# Fitting a minibinder to an acidic site on a DUF861 protein

The site studied here, on a DUF861 domain-containing protein from Gammaproteobacteria, mixes aspartates and glutamates with aromatic and aliphatic side chains. Carboxylates are costly to strip of water, so a binder has to cover the nonpolar surface without stranding the charges around it. The starting point is a 75-residue minibinder with three helices.

Target sequence: MRKAIVAALVFGVTFACSAAEHPVLMRGALLNGEIFADPRAESLDETSASGTVGARDLVVHESDDGCLQTGVYETGRNRYQVDEPYEHDEFMYFLQGGVTLSSGDGTVIEAVAGDGVLVPKGWTGTWDSAGYRKLYVIYDCPD

Starting binder sequence: DEAESEEEIARKAAFIARAAADKNLSRKIMKALVKILFELLKRNPKSKYVKIIKELVKALRRRLMRQPHRDDDDQ

This is the structural model for those sequences.
Amino acid sequence: MRKAIVAALVFGVTFACSAAEHPVLMRGALLNGEIFADPRAESLDETSASGTVGARDLVVHESDDGCLQTGVYETGRNRYQVDEPYEHDEFMYFLQGGVTLSSGDGTVIEAVAGDGVLVPKGWTGTWDSAGYRKLYVIYDCPD
Amino acid sequence: DEAESEEEIARKAAFIARAAADKNLSRKIMKALVKILFELLKRNPKSKYVKIIKELVKALRRRLMRQPHRDDDDQ
Repeated sequence: MRKAIVAALVFGVTFACSAAEHPVLMRGALLNGEIFADPRAESLDETSASGTVGARDLVVHESDDGCLQTGVYETGRNRYQVDEPYEHDEFMYFLQGGVTLSSGDGTVIEAVAGDGVLVPKGWTGTWDSAGYRKLYVIYDCPD
Repeated sequence: DEAESEEEIARKAAFIARAAADKNLSRKIMKALVKILFELLKRNPKSKYVKIIKELVKALRRRLMRQPHRDDDDQ
């Protein structure tokens, strides 16, 4: 396995070339969590001030220029003090659960299932959630 | 020209790919690896390895974007 890494890079990686982009459907009937049956889905641990919970992420699209990423994310209880400014713009639509976002200027929003939230690049604050499943779109062009 | 040979590009990309396989990589290290890969692309825009290097960048950026508000690695 490790010996093949160099060979794969030398031989130009045999990834099937996706010569054309096409629309990608995230079928609504699967957004109850069945969409994570897609073999591209990843299971991971999410660690926050609330401890460690299991999470699932399905990235359905990443643009070639690296600016745009979209998918479905599901996690449990989490709480973060976001001290580093958000490095990208993120749109979220909550399918289940939600989040409370508190900004330094005293603004507090509580999003629940059915709500859309945009977190702008540069945001700092507190992220507090009992858990959620969301659609997301992340925008950040690399320099 | 500061461009590397194709063999050197392949070696650097392979080394970074092996480092990136570590699922416990800190955010600071991942950001540094992404920076190194972007500089490699900038110096070698016509290399036969450009597409592979772009896929490494995508994989690392996906991990970084997944939870950018976590601060454990940013002491």

All structures and outcomes are computed rather than measured, so every effect on binding is a prediction. Each design adds mutations to the running best, initially the starting binder, and is compared with it. Mutations always refer to the binder, and target residues are identified as such.

## The C-terminal loop and helix 1

Design 1 carries I52T and H69F. Binder I52, in helix 3, rests against target L9, while H69, in the binder's C-terminal loop, only grazes target Q81 and V82. The design scores level with the starting binder, and neither mutation is kept. T52 still meets target L9, and F69 settles among target Y80, V82, Y86 and W127. That largely aromatic patch should suit phenylalanine, so a gain there may be offset by placing polar threonine against a leucine.

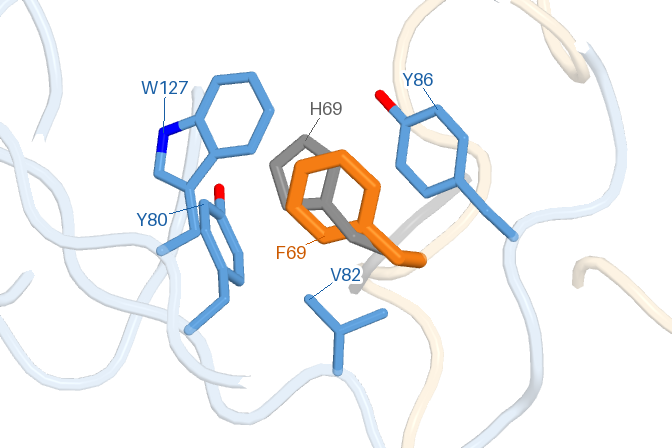
H69F beside target Y80, V82, Y86 and W127, with the old side chain in gray, the new one in orange and target residues in blue. Each close-up shows one of several predicted models, with close polar atoms joined by dashes; a bond that most other predictions lack is treated as absent in the text.

Design 2 combines A14K in helix 1 with K51Q in helix 3. Binder A14 lightly touches target I5 and L9, and binder K51 has no consistent partner. This design scores below the running best. It cannot be placed reliably on the target, so its contacts are unknown. A long, charged lysine may fit poorly beside those aliphatic residues, although K51Q could also contribute.

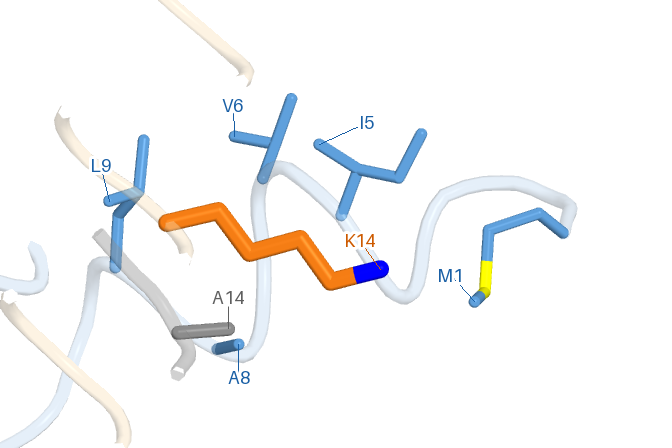
A14K near target I5, V6, A8 and L9.

## The target's D64–G66 loop and the binder's periphery

Design 3 introduces F38Y in helix 2 and R61K in helix 3. Binder F38 lies against target P142. Binder R61 forms a salt bridge with target D140 and hydrogen bonds to the backbone of target G66 and D140. The pair scores above the running best, and both mutations carry forward.

Y38 retains the proline contact and adds a hydrogen bond to the backbone of target D65. K61 preserves the arginine's interactions while also packing against target G66. Elsewhere, binder K54 gains a salt bridge with target D64, and binder M65 loses touch with target H88. The added hydroxyl and a closer fit of the lysine are both plausible sources of the gain.

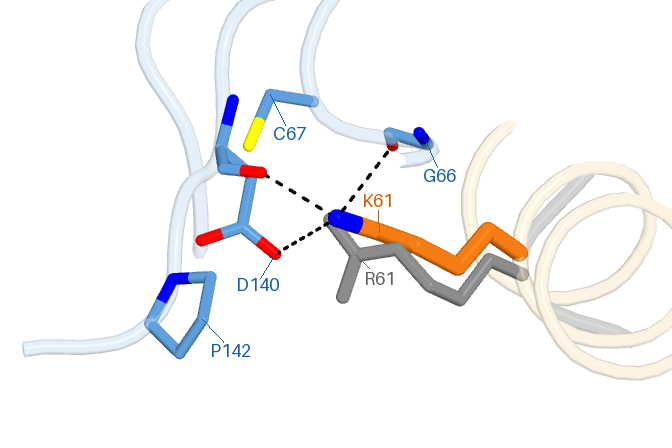
R61K among target G66, C67, D140 and P142.

In design 4, Y38S replaces the ring that reaches target D65 and P142, and Q67L changes a loop residue resting on target E46. The result scores far below the running best, and no dependable binding arrangement emerges. Serine keeps a hydroxyl but probably lacks the reach and packing surface of tyrosine. Leucine would also be a less suitable neighbor for a glutamate, so either mutation may be responsible.

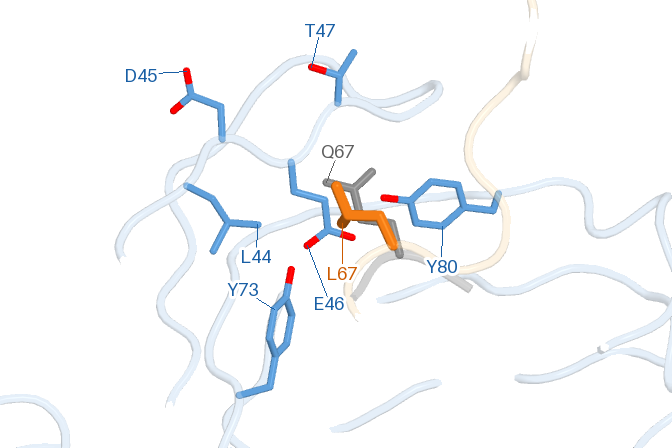
Q67L with target L44, D45, E46 and T47 nearby.

Design 5 pairs A17Y, at a helix 1 position that just brushes target L9, with R70L, at a loop position lying against target Y80. It scores about even with the running best and is set aside. The binder shifts, Y17 finds no lasting contact, and binder H69 loses its packing against target V82. L70 still touches target Y80, which suggests that this contact does not need a positive charge.

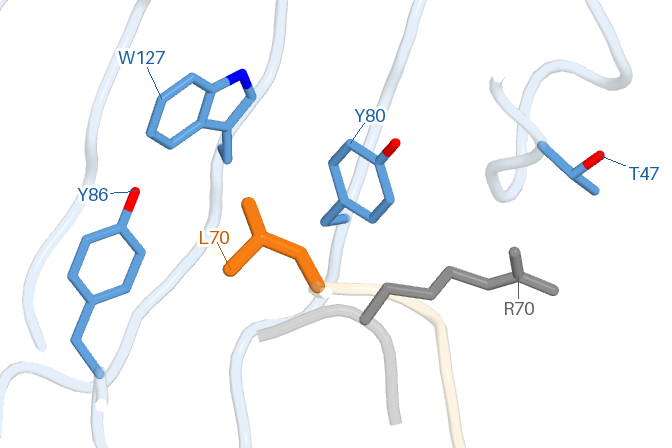
R70L alongside target T47, Y80, Y86 and W127.

Design 6 places E7F and A13L in helix 1. Binder E7 has no regular contact, whereas binder A13 sits against target L9. Scoring level, the design leaves the running best unchanged. Neither new side chain engages the target steadily, although binder M65 regains target H88. Extra hydrophobic bulk seems to offer little without a surface to cover.

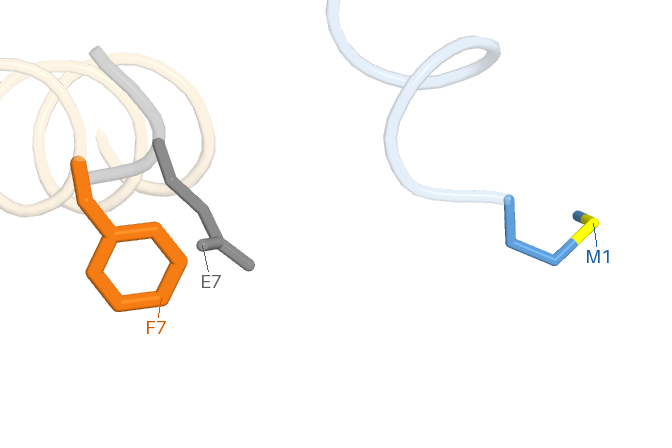
E7F shown with target M1.

Design 7 replaces two lysines through K31H and K54A. Binder K31, in helix 2, packs against target E87 and pairs with its charge, and binder K54, in helix 3, does the same with target D64. The design scores far below the running best. Its position on the target is uncertain. Alanine is uncharged and histidine is mostly neutral, so lost charge pairing is a likely cause, though the share of each lysine is unknown.

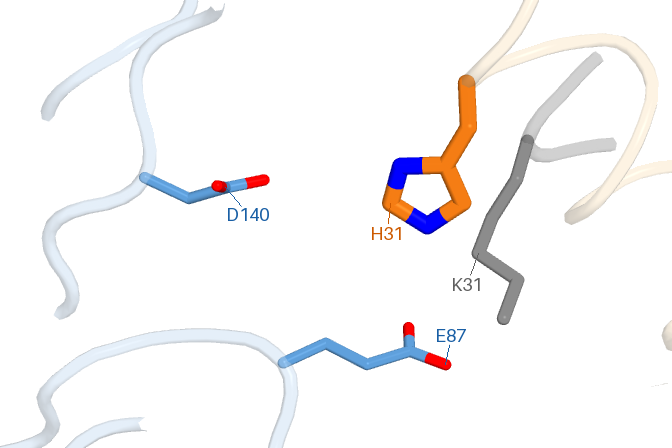
K31H near target E87 and D140, with the variant laid onto the earlier design's pose.

## The aromatic patch and the edges of the interface

Design 8 combines K58V in helix 3 with H69F. In the running best, binder K58 leans on target E62. Binder H69 now contacts target V82, Y86 and E87, with a hydrogen bond to the E87 backbone. This combination scores above the running best and replaces it.

The binder repositions, with F69 against target Y80, V82, Y86 and W127, and V58 against target E62 and D64. Binder R62 also gains a salt bridge with target E42. Burying the phenyl ring probably helps, but the same ring contacts bring no net gain in design 1. The accompanying mutation or the changed background may account for the difference.

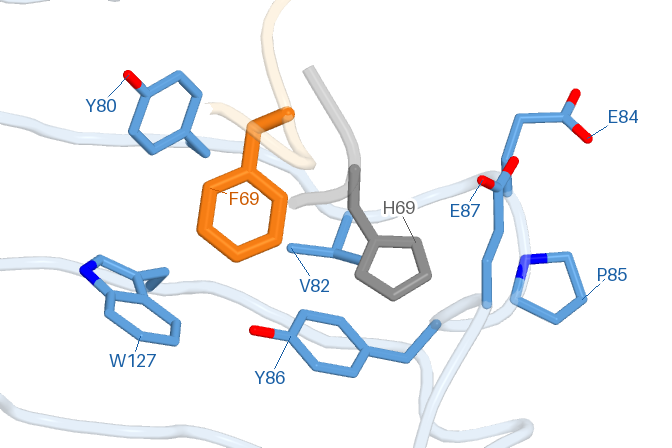
H69F amid target Y80, V82, Y86, E87 and W127.

Design 9 makes K51R in helix 3 and D71K in the C-terminal loop, where neither original residue has a stable partner. It scores above the running best, and both mutations are retained. In a shifted arrangement, R51 hydrogen bonds to the backbone of target A16, and K71 forms a salt bridge with target D83. Arginine's reach and the charge reversal beside an acidic loop may each contribute.

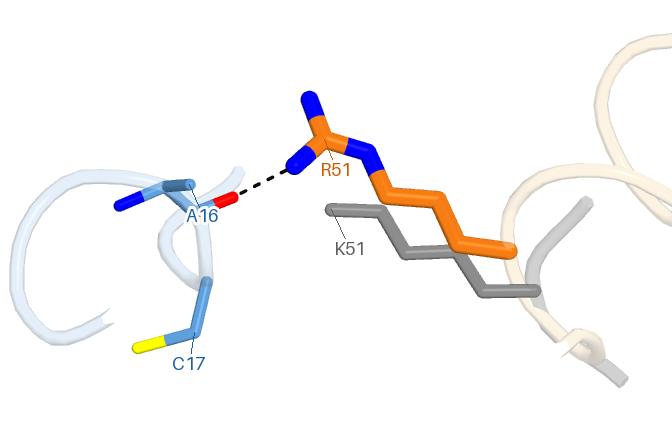
K51R next to target A16 and C17.

Design 10 carries A21Q in helix 1 and K35E in helix 2, both at positions without persistent target contact. It scores on a par with the running best and is not kept. The new residues are equally disengaged, which probably explains why even a charge reversal is tolerated.

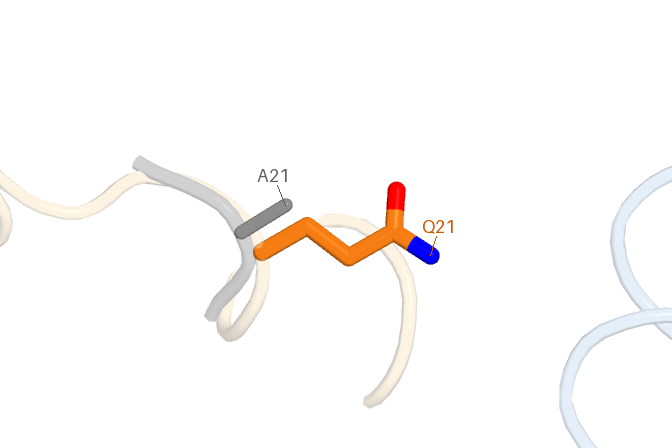
A21Q, with no target residue close enough to be drawn.

A21Q returns in design 11, together with the loop mutation K23P. Neither original side chain holds on to the target. The design scores level, so the running best stands. Q21 and P23 form no steady contacts, and the loop apparently accommodates proline's restricted backbone.

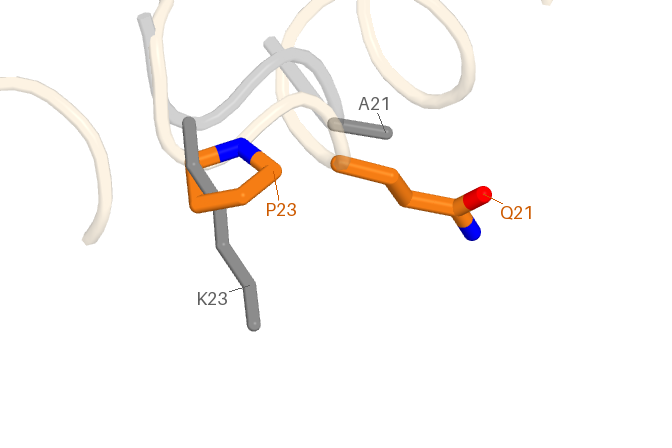
A21Q and K23P, with no target residue within drawing range.

## Helix 3, the target's strands and outlying binder positions

Design 12 introduces R66V and F69V. Binder R66, in helix 3, forms salt bridges with target E42 and D57 and lies along target L44, while binder F69 occupies the aromatic patch. Together the mutations score far below the running best, and the complex has no well-defined geometry. Valine supplies neither arginine's charge nor phenylalanine's broad surface, and either loss could matter.

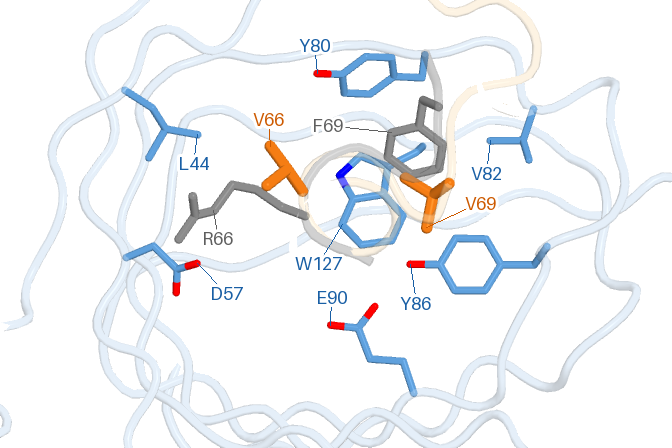
R66V and F69V laid onto the earlier design's pose, near target L44, D57, Y80, Y86 and W127.

Design 13 pairs E7N with K61R. Binder E7 remains without a steady partner, while binder K61 fits against target G66 and D140, bonding to their backbone and pairing with the aspartate's charge. This design scores far below the running best. No reliable placement is found, and the earlier contacts do not explain the drop, since arginine makes similar bonds in the starting binder. The interface may have shifted to favor the slimmer lysine, but an effect of E7N cannot be excluded.

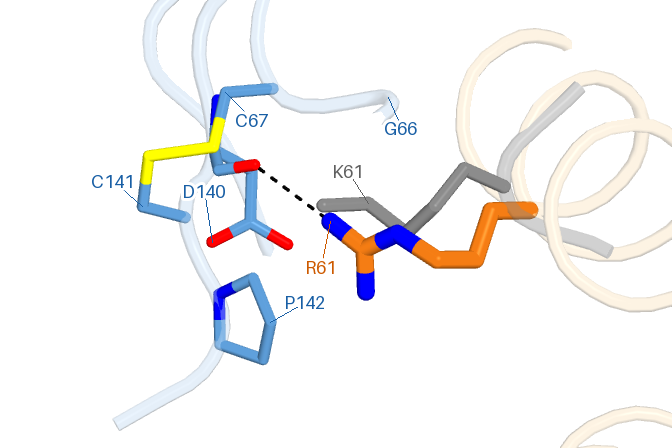
K61R beside target G66, C67, D140, C141 and P142.

Design 15 is preceded by a change to adjacent turns of helix 3: design 14 carries R62M and R66Y. Binder R62 forms salt bridges with target E42 and E62 and touches target V59, and binder R66 pairs with target E42 and D57. The design scores far below the running best, with no trustworthy model of the complex. Both replacements are neutral, which probably leaves this cluster of carboxylates without countercharges.

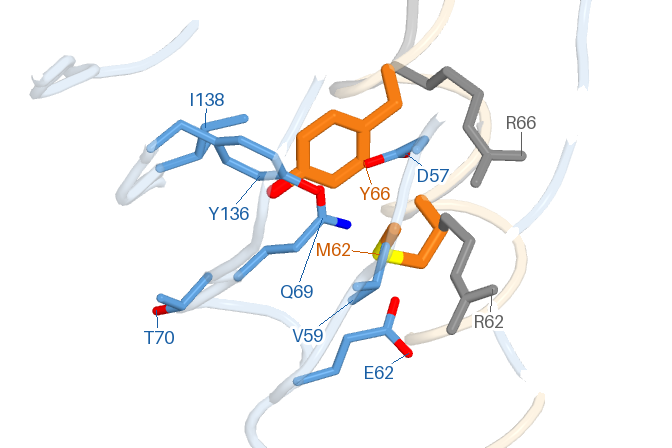
R62M and R66Y laid onto the earlier design's pose, near target D57, V59, E62 and Q69.

Design 15 puts prolines into binder loops through A3P and K48P, replacing residues with no sustained target contact. It scores about the same as the running best and is not carried forward. Neither proline engages the target, and their location outside the helices probably makes them easier to tolerate.

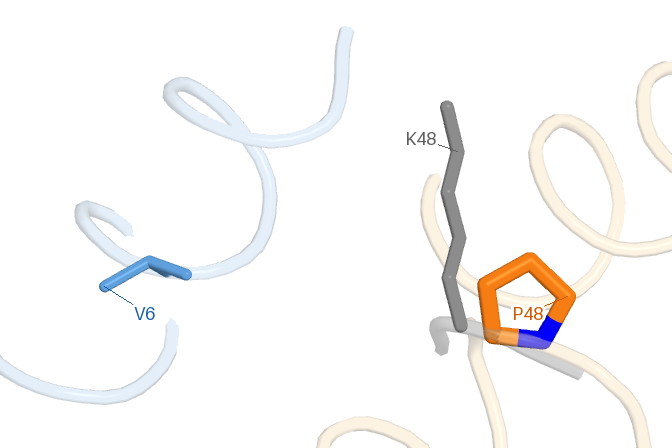
K48P shown with target V6.

Design 16 combines M65W with R66Y in helix 3. Binder M65 nestles against target Q69, H88 and I138, next to the salt bridges from binder R66 to target E42 and D57. The outcome is a score far below the running best.

W65 keeps the methionine's partners and extends to target V59 and Y136, while Y66 rests on target Y73 and makes no salt bridge. The binder moves, its Y38 loses the hydrogen bond to target D65, and its K31 and K54 no longer pack against target E87 and D64. Every design that replaces R66 falls sharply, which points to the missing charge, although tryptophan's bulk may also displace the helix.

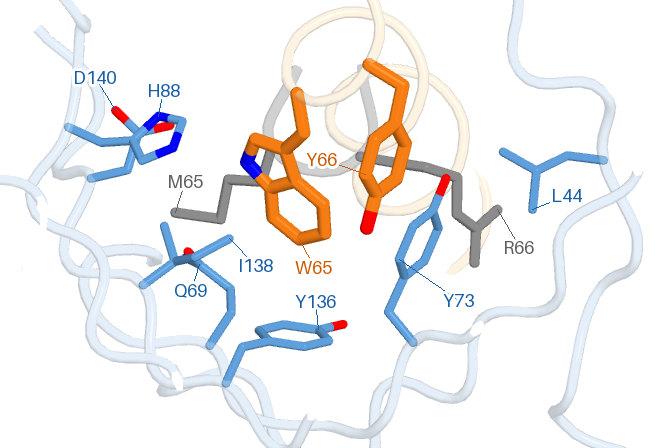
M65W and R66Y among target L44, Q69, Y73, H88, Y136 and I138.

Design 17 makes V57I and M65F in helix 3. Binder V57 skims target D65 and G66, and binder M65 contacts target Q69, H88 and I138. The design scores above the running best, and both mutations are kept. I57 remains a marginal contact, whereas F65 holds the methionine's partners and adds target D140. Binder R66 loses target L44 but keeps its salt bridges, and binder D72 comes close to the like charges of target E84 and E87. The phenyl ring may fill this space better than methionine, though its effect is not separated from that of I57.

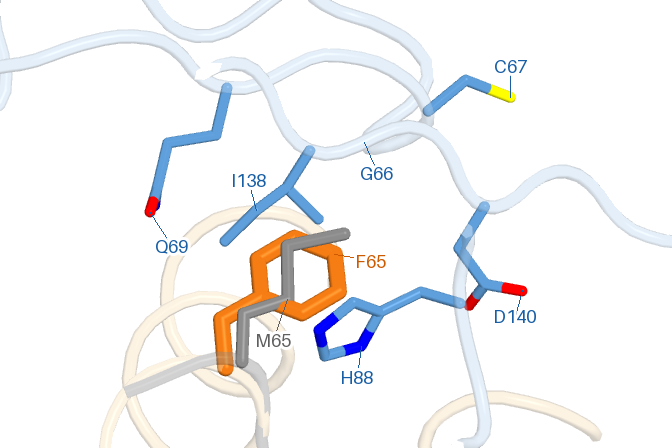
M65F against target Q69, H88, I138 and D140.

## The interface as a whole

Design 17 is the overall best. It scores far above the starting binder, and its interface is predicted with confidence. It carries F38Y, K51R, V57I, K58V, R61K, M65F, H69F and D71K.

Final binder sequence: DEAESEEEIARKAAFIARAAADKNLSRKIMKALVKILYELLKRNPKSKYVRIIKELIVALKRRLFRQPFRKDDDQ

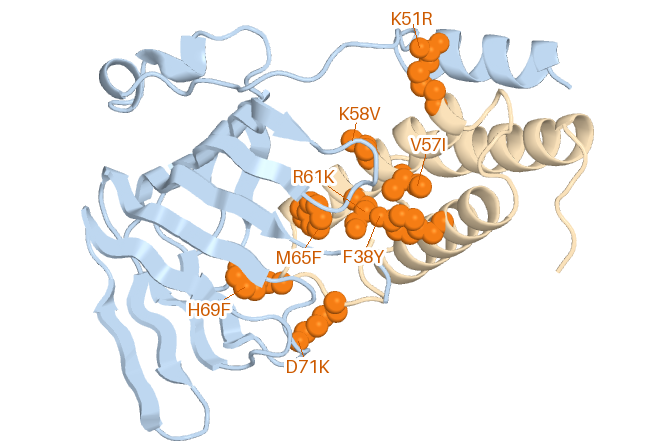
The whole final complex, with the target in pale blue, the binder in pale orange and side chains that differ from the start as orange spheres.

The predictions favor a binder that meets the target's carboxylates with long, positive side chains. Binder R62 and R66 serve the cluster of target E42, D57 and E62, and binder R27 and K31 pair with target E87. Lysines at binder positions 54, 61 and 71 face target D64, D140 and D83, respectively, with lysine apparently preferred to arginine at 61.

Between these charges, the models favor aromatic rings of moderate size: tyrosine at binder position 38 for target P142 and the D65 backbone, phenylalanine at 65 for target H88 and I138, and phenylalanine at 69 for the patch around target Y86 and W127. Binder V58 and R51 add packing, the latter against target A16 and C17. Because mutations come in pairs, each single-position preference remains an inference.

The predictions argue against neutralizing the basic residues that face acids, even in exchange for more packing. They also discourage shrinking the rings at binder positions 38 and 69 and, more tentatively, placing a large charged residue at 14. Changes that make no new target contact generally offer no predicted gain in binding.